Engineer: The target is an IrrE N-terminal-like domain-containing protein from the Bacillus cereus group.

Target sequence: MPKIYFRIFVSPDADISNERINWDLYIARRILKIQTWFIRNKEQGLNYFTLPKKYKFSDIVCRLSGKTEKELADYDPGTQKFKGDGRIINVYYLGGDAAGACEATGLSNNEATKGDFPILGSIYLSNNNTDEGKYLFSHELVHILFSRLVTTNEEGGNVRYDIIQDNPIEHDRDGHVTDVNNLMNRTTPVPTPFIEATRQAIRQGTPLPEIPQDLLTEKQREKALESQFVFK

Starting binder sequence: MEDKELKELLRAIKKGDLDELKKALEKYAQVSKNSIFFYNQLEMFEDANEKERKEIMEDLKDYLRHQKKDSEEYKEVFGDK

Structure prediction before any mutation:
Amino acid sequence: MPKIYFRIFVSPDADISNERINWDLYIARRILKIQTWFIRNKEQGLNYFTLPKKYKFSDIVCRLSGKTEKELADYDPGTQKFKGDGRIINVYYLGGDAAGACEATGLSNNEATKGDFPILGSIYLSNNNTDEGKYLFSHELVHILFSRLVTTNEEGGNVRYDIIQDNPIEHDRDGHVTDVNNLMNRTTPVPTPFIEATRQAIRQGTPLPEIPQDLLTEKQREKALESQFVFK
Amino acid sequence: MEDKELKELLRAIKKGDLDELKKALEKYAQVSKNSIFFYNQLEMFEDANEKERKEIMEDLKDYLRHQKKDSEEYKEVFGDK
């Protein structure tokens, strides 16, 4: 079964729990049909590492790479030598509210493309512990999985690097689709009773429900699984 | 309540019986505040090959190592240290 590896970080003042993180991972598994692997904080029995200082989601600009993103990318809690580091997706649960309408963002960053892994993937999440918010992780993950580096040779010998969205169905420049039931709609759809029904089934010891709608098409799922971030 | 279910889960881990482990994980998930983690591990375990199952079991053990440490079942799985 295809695998994606995550390294999860939490700001000291973020209102985040192991349960929120595990729900984000569970939802992604149900949507993408993947295994979600992560580097555990074994010393503390946690799914995450605490960042060394407070970071706020408002310091992240959804379309711009900046100083905060670079500082976060340089932090290594001793996992630096994990196999496949360039293919590990870093996930940052930051403190504070959304930045305007942006409650989460998945950013792909290029390193001038001379290595085996031409893009690096990061997901940044605001304080949103609602059941509706548990679909944002998957939406941003799919943006990263659809990311492809395009190299353009310009007049004067300059090389330009662009990251585009390889969404196989009709989409806008940002990779968003018009179908309101598709995960990649700008307003991420929420099959609202699914999480509550799953909690009830767990408490009762009955079979877990299936997610009630197909949030990705088969073509979208197949394309996502072709990503450099997916281990076969 | 969690103490009983944790002991049963640790026993299932020691035995290595897959059917017993599944039942113990489901029972522990009923009482755990981190219940969906155990379902994530269970679903990954059922779909995994032998090599992957060892990795999943190691992750489960790492999580459980930080739970209550005062039972005989805990000592049988993790030892004194």

Analyst: Every structure and change in binding discussed here is computed, not measured.

Engineer: Good or bad for binding: E to K at binder position 52?

Analyst: Very bad, by the prediction. E52, in the binder's fourth helix, forms a salt bridge with target K3. The mutant has no reliable bound model, plausibly because lysine turns that attraction into repulsion. We keep the starting design as the parent sequence.

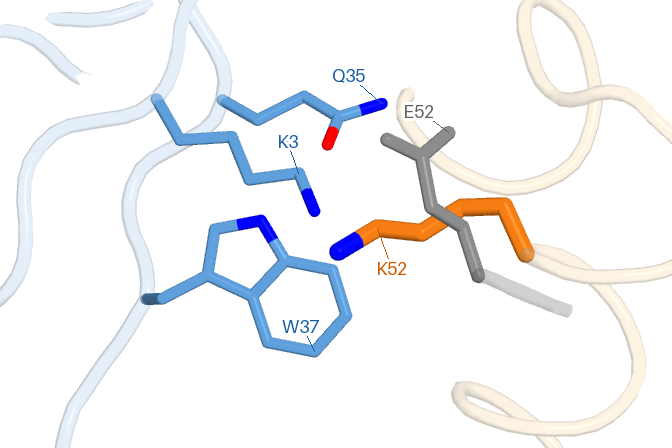
E to K at position 52, overlaid on the parent's pose near target K3, Q35 and W37, with the old side chain gray, the new orange and the target blue. These views use one predicted model apiece and draw its polar contacts as dashes; the text goes by what most predictions agree on, which may be fewer bonds.

Engineer: If we make I to L at position 56, do we lose affinity?

Analyst: No, predicted affinity is about the same. Either side chain rests against target W37 from helix 4, so a similar hydrophobic shape seems to serve. Elsewhere, binder Q30 loses its hydrogen bond to the target's R203 backbone, and binder M44 leaves target Q35, at no evident cost. I56 stays.

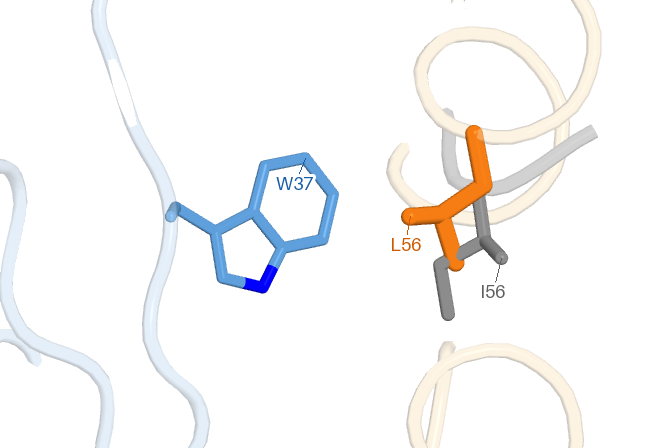
I to L at position 56, beside target W37.

Engineer: Any binding benefit from A to R at position 48?

Analyst: None. It's a large predicted liability. A48 sits in a binder loop and only grazes target Q35. The mutant can't be placed with confidence, so the cause is uncertain, though a long, positive side chain may fit poorly there. We keep alanine.

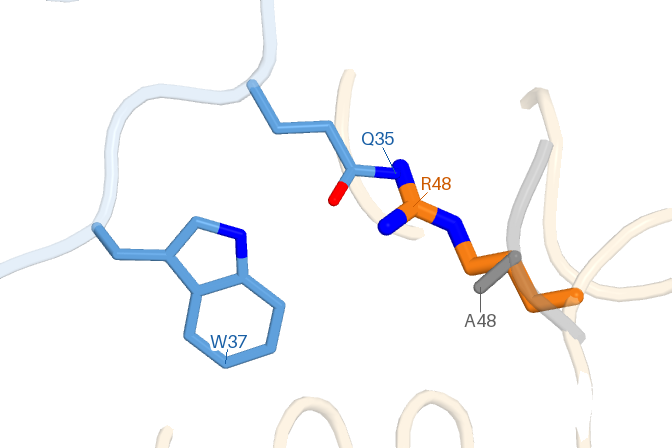
A to R at position 48, overlaid on the parent's pose near target Q35 and W37.

Engineer: Is Q to F at position 30, with M to W at position 44, something I'd regret ordering, binding-wise?

Analyst: Probably; predicted binding gets much worse. Q30, in binder helix 2, hydrogen-bonds to the target's R203 backbone and touches G205. M44, in helix 3, lies against target Q35 and W37. No dependable pose emerges for the mutant. Phenylalanine can't make that hydrogen bond and tryptophan may be too bulky, but either could be responsible. Both are dropped.

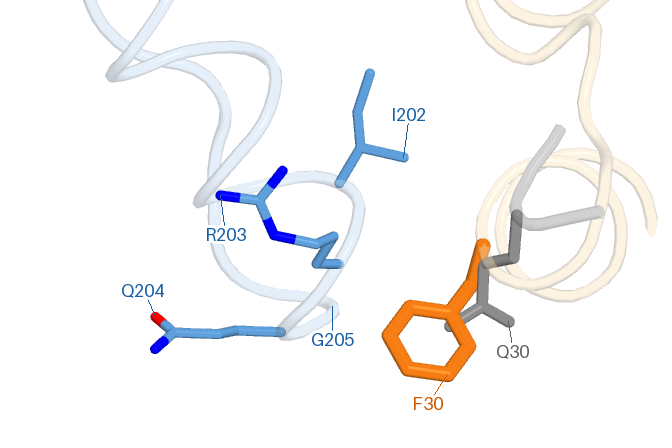
Q to F at position 30, near target I202, R203, Q204 and G205.

Engineer: Could Q to R at position 30, with M to N at position 44, cost the binder some of its grip?

Analyst: No, the modelled grip tightens. Binder R30 stays against target G205 and trades the R203 hydrogen bond for bonds to the backbone of A201 and T206. Binder N44 keeps methionine's contacts with target Q35 and W37, while its amide bonds to R29 and the T36 backbone. Binder N40 also gains a backbone bond to target R29, though binder E55 leaves W37. The added polar pairing may explain the gain, and this pair enters the parent sequence together.

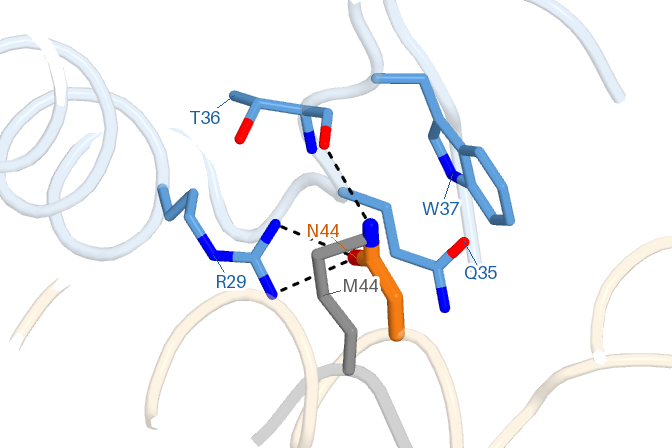
M to N at position 44, among target R29, Q35, T36 and W37.

Engineer: Estimate whether F to I at position 37, with E to F at position 52, improves, impairs or maintains binding.

Analyst: Likely impairs, and badly. F37, in binder helix 3, lies against target N22 and F38, while binder E52 pairs with target K3 and touches W37. The mutant's placement is unresolved. Losing the salt bridge again is a plausible cause, but the missing ring at 37 could matter too. Neither is kept.

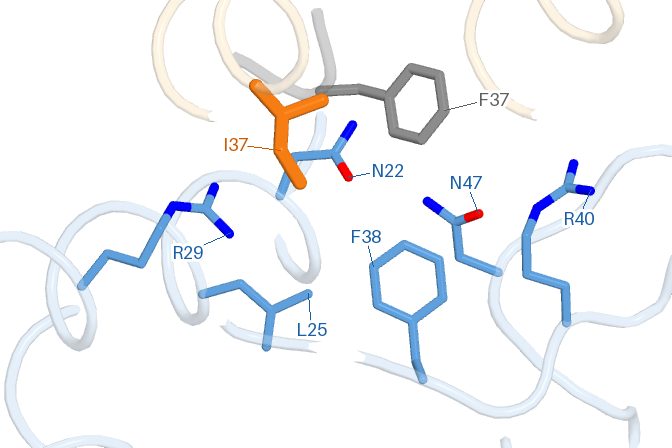
F to I at position 37, near target N22, F38 and R40.

Engineer: Good or bad for binding: H to V at position 66?

Analyst: Good, the prediction says. In the parent sequence, H66 in helix 4 touches target Q44. Valine contacts both Q44 and G45, so a compact, nonpolar side chain may settle more closely against this target loop. As the only substitution, it earns the credit and is carried forward.

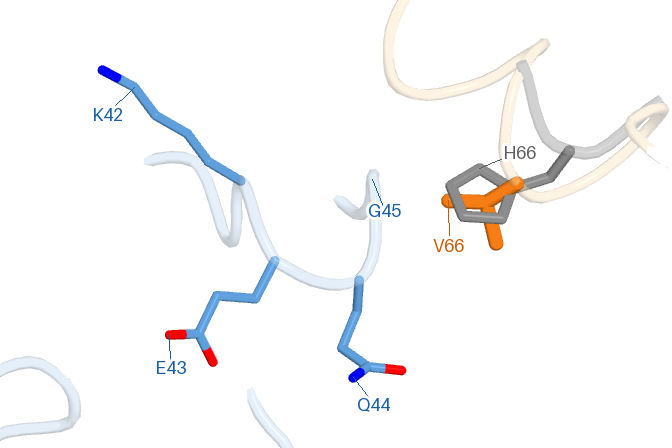
H to V at position 66, beside the target loop from K42 to G45.

Engineer: If we make F to L at position 37 and A to E at position 48, do we lose affinity?

Analyst: Yes, predicted affinity falls sharply. Leucine keeps phenylalanine's contact with target N22 and its backbone hydrogen bond to E19. Binder E48 goes beyond alanine's light touch, hydrogen-bonding to target Q35 and forming a salt bridge with K3. Binder N40 does lose its hold on target R29, but the contacts don't readily explain so large a drop. The parent sequence stands.

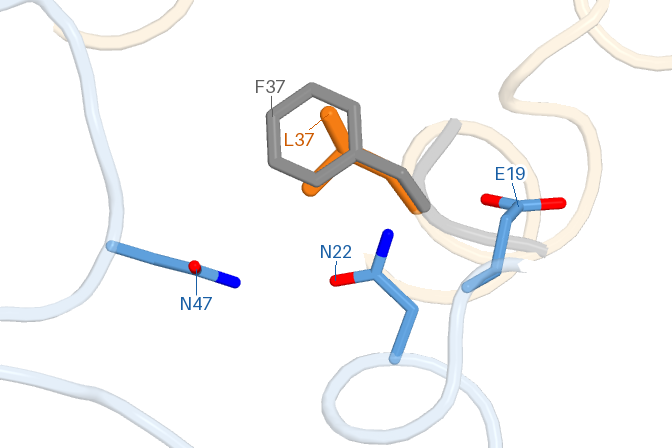
F to L at position 37, near target E19, N22 and N47.

Engineer: Any binding benefit from R to K at position 30, with D to T at position 59?

Analyst: Yes, a predicted benefit. Binder residue 30 shifts from target G205 to R203. In helix 4, threonine gives up aspartate's salt bridge with target R40, but stays against it and also reaches F38, a ring that may suit its methyl group. Binder E55 takes over pairing with R40, perhaps covering the loss. Binder N34 gains contact with target E19, while D47 no longer rests against M1. Both substitutions are adopted, with the credit undivided.

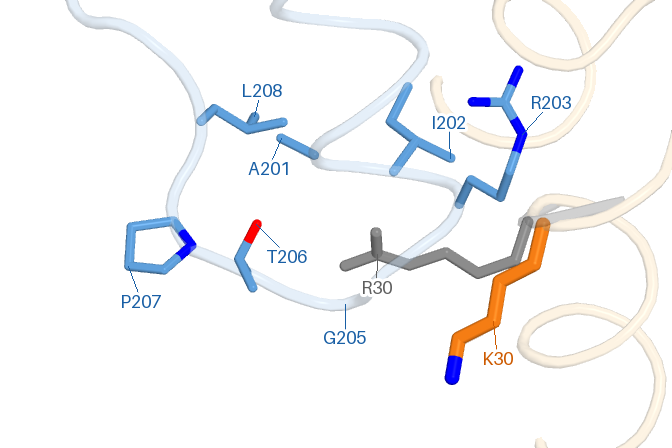
R to K at position 30, near target R203, G205 and T206.

Engineer: Would I regret ordering F to K at position 37 with Y to R at position 39, binding-wise?

Analyst: Probably; computed binding gets worse. Binder K37 still touches target N22 and adds a backbone bond to E19. Y39, in helix 3, spans target Y26, I202 and L208, whereas arginine reaches only L208. A charged side chain may cover that hydrophobic patch poorly, although the lysine could share the blame. We retain both aromatics.

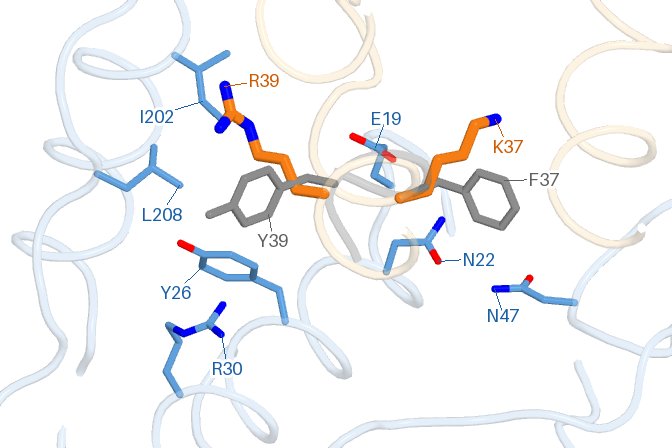
F to K at position 37 and Y to R at position 39, near target N22, Y26, I202 and L208.

Engineer: Could N to D at position 40, with Y to S at position 63, cost the binder some grip?

Analyst: Yes, the predicted grip loosens. N40, in helix 3, hydrogen-bonds to the target's N22 backbone and touches Y26 and R29. Aspartate gains a salt bridge with R29 but loses N22 and Y26, perhaps because it lacks asparagine's donor group. In helix 4, serine swaps tyrosine's faint contact with target G45 for a hydrogen bond to N47. The new bonds apparently don't compensate, and both substitutions are set aside.

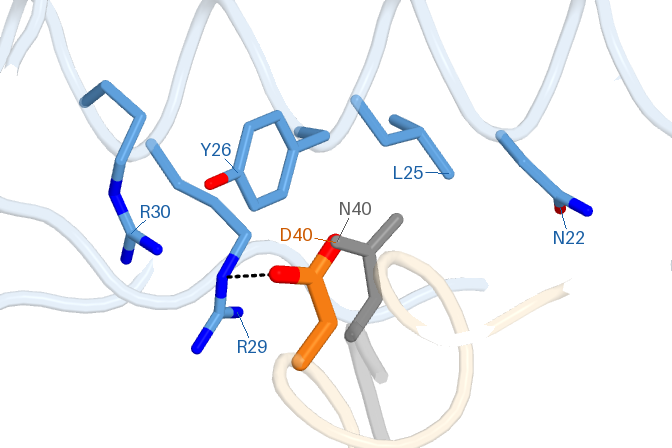
N to D at position 40, near target N22, Y26 and R29.

Engineer: Estimate whether D to T at position 47 improves, impairs or maintains binding.

Analyst: Likely maintains. D47, in helix 3, hydrogen-bonds to the backbone of target M1, and threonine bonds to Q35 instead. It looks like an even trade that doesn't depend on charge. D47 remains.

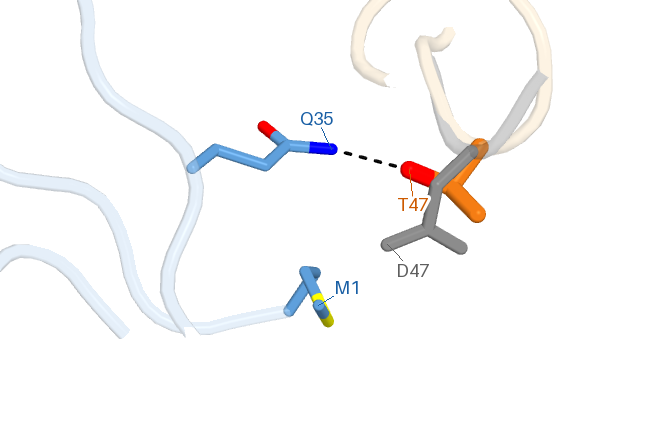
D to T at position 47, near target M1 and Q35.

Engineer: Good or bad for binding: N to D at position 34?

Analyst: Neither, as modelled. N34, in a binder loop, touches target E19. Aspartate makes a backbone hydrogen bond to E19 but also brings like charges close, and the effects may cancel. We stay with asparagine.

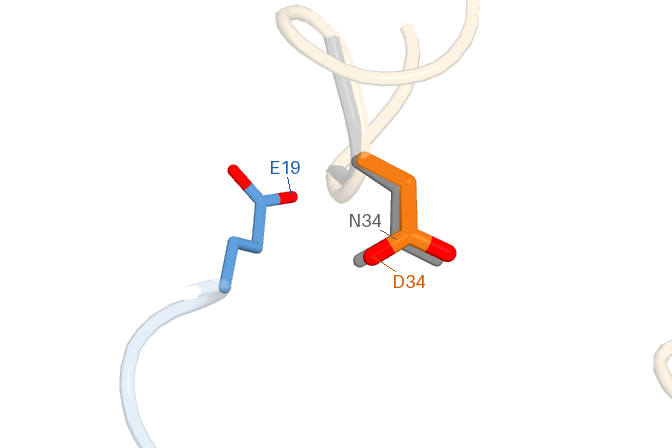
N to D at position 34, beside target E19.

Engineer: If we make F to W at position 37 and E to R at position 43, do we lose affinity?

Analyst: Yes, predicted affinity falls a long way. Tryptophan still touches target N22 and adds a backbone bond to E19. Binder E43, in helix 3, forms salt bridges with target R29 and R30, while arginine merely lies against R29. Putting positive charge beside those arginines is the likelier culprit, though it isn't tested alone. The parent sequence is unchanged.

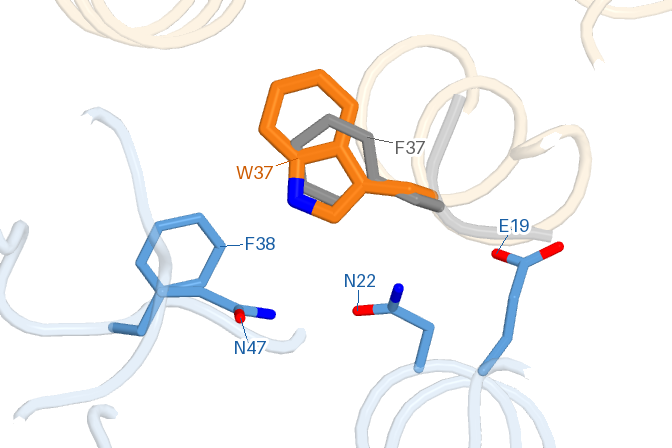
F to W at position 37, near target E19, N22 and F38.

Engineer: Any binding benefit from Y to M at position 39, with N to F at position 44?

Analyst: None; the pair is a major predicted liability. Methionine keeps target I202 but loses Y26 and L208. Phenylalanine touches target R29, Q35 and T36, but loses W37 and can't make asparagine's hydrogen bonds. Either thinner hydrophobic cover or lost polar pairing could explain it. Neither goes forward.

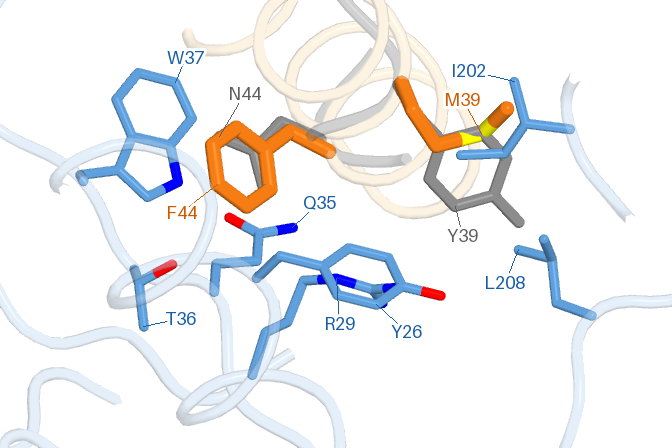
N to F at position 44 and Y to M at position 39, near target Y26, R29, T36 and I202.

Engineer: Is K to R at position 30, with Y to L at position 39, something I'd regret ordering?

Analyst: Not really; predicted binding is essentially unchanged. Arginine exchanges lysine's contact with target R203 for G205 and L208, plus hydrogen bonds to the A201 and T206 backbone. Leucine touches target Y26, I202 and L208 just as tyrosine does, suggesting that covering this patch matters more than having a ring. We keep the parent sequence.

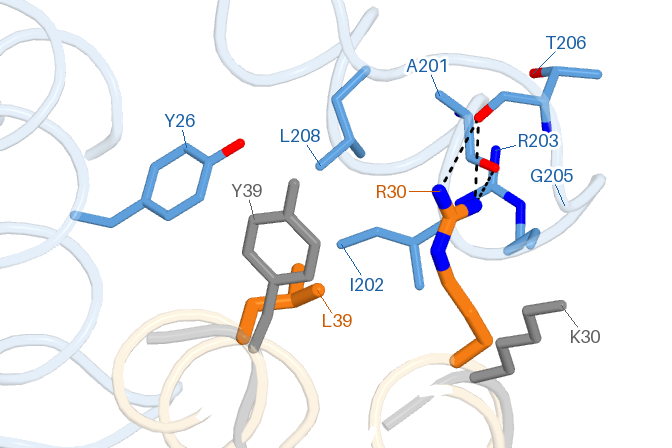
K to R at position 30 and Y to L at position 39, near target Y26, A201, I202, T206 and L208.

Engineer: Which design comes out best?

Analyst: The one with Q to K at position 30, M to N at position 44, D to T at position 59 and H to V at position 66. It is predicted to bind far better than the start, with a confidently modelled interface.

Final sequence: MEDKELKELLRAIKKGDLDELKKALEKYAKVSKNSIFFYNQLENFEDANEKERKEIMETLKDYLRVQKKDSEEYKEVFGDK

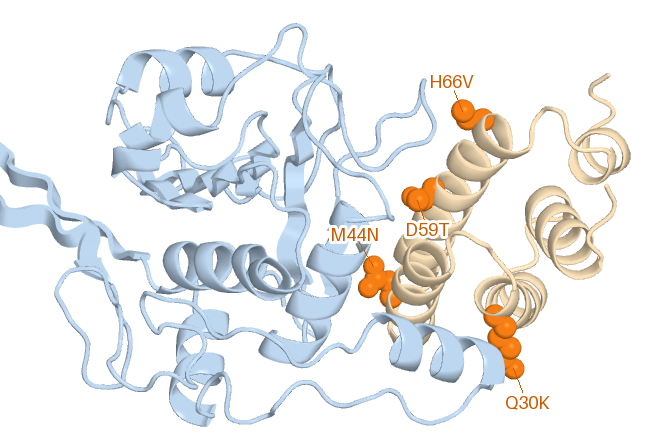
The final complex, with the target pale blue, the binder pale orange and side chains that differ from the start as orange spheres.

Engineer: So what does this target want from a binder?

Analyst: The predictions favor acids facing its basic residues: binder E52 at target K3, and binder E43 at target R29 and R30. They favor amides at binder positions 40 and 44, bonding to the target's backbone at N22 and T36, with 44 also bonding to R29. Hydrophobic cover comes from tyrosine or leucine at 39 over target Y26, I202 and L208, isoleucine or leucine at 56 against W37, and valine at 66 against Q44 and G45. Lysine or arginine at binder position 30 appears suitable, as does threonine at 59 with binder E55 pairing with target R40. Positions 34 and 47 tolerate the small polar swaps tried.

The predictions argue against positive charge at 52 and probably 43, arginine at 48, and probably large aromatics at 44. F37 is safest left alone, since every mutant replacing it fares worse, though each carries another substitution. A new salt bridge is no guarantee of better predicted binding when existing contacts are lost alongside it.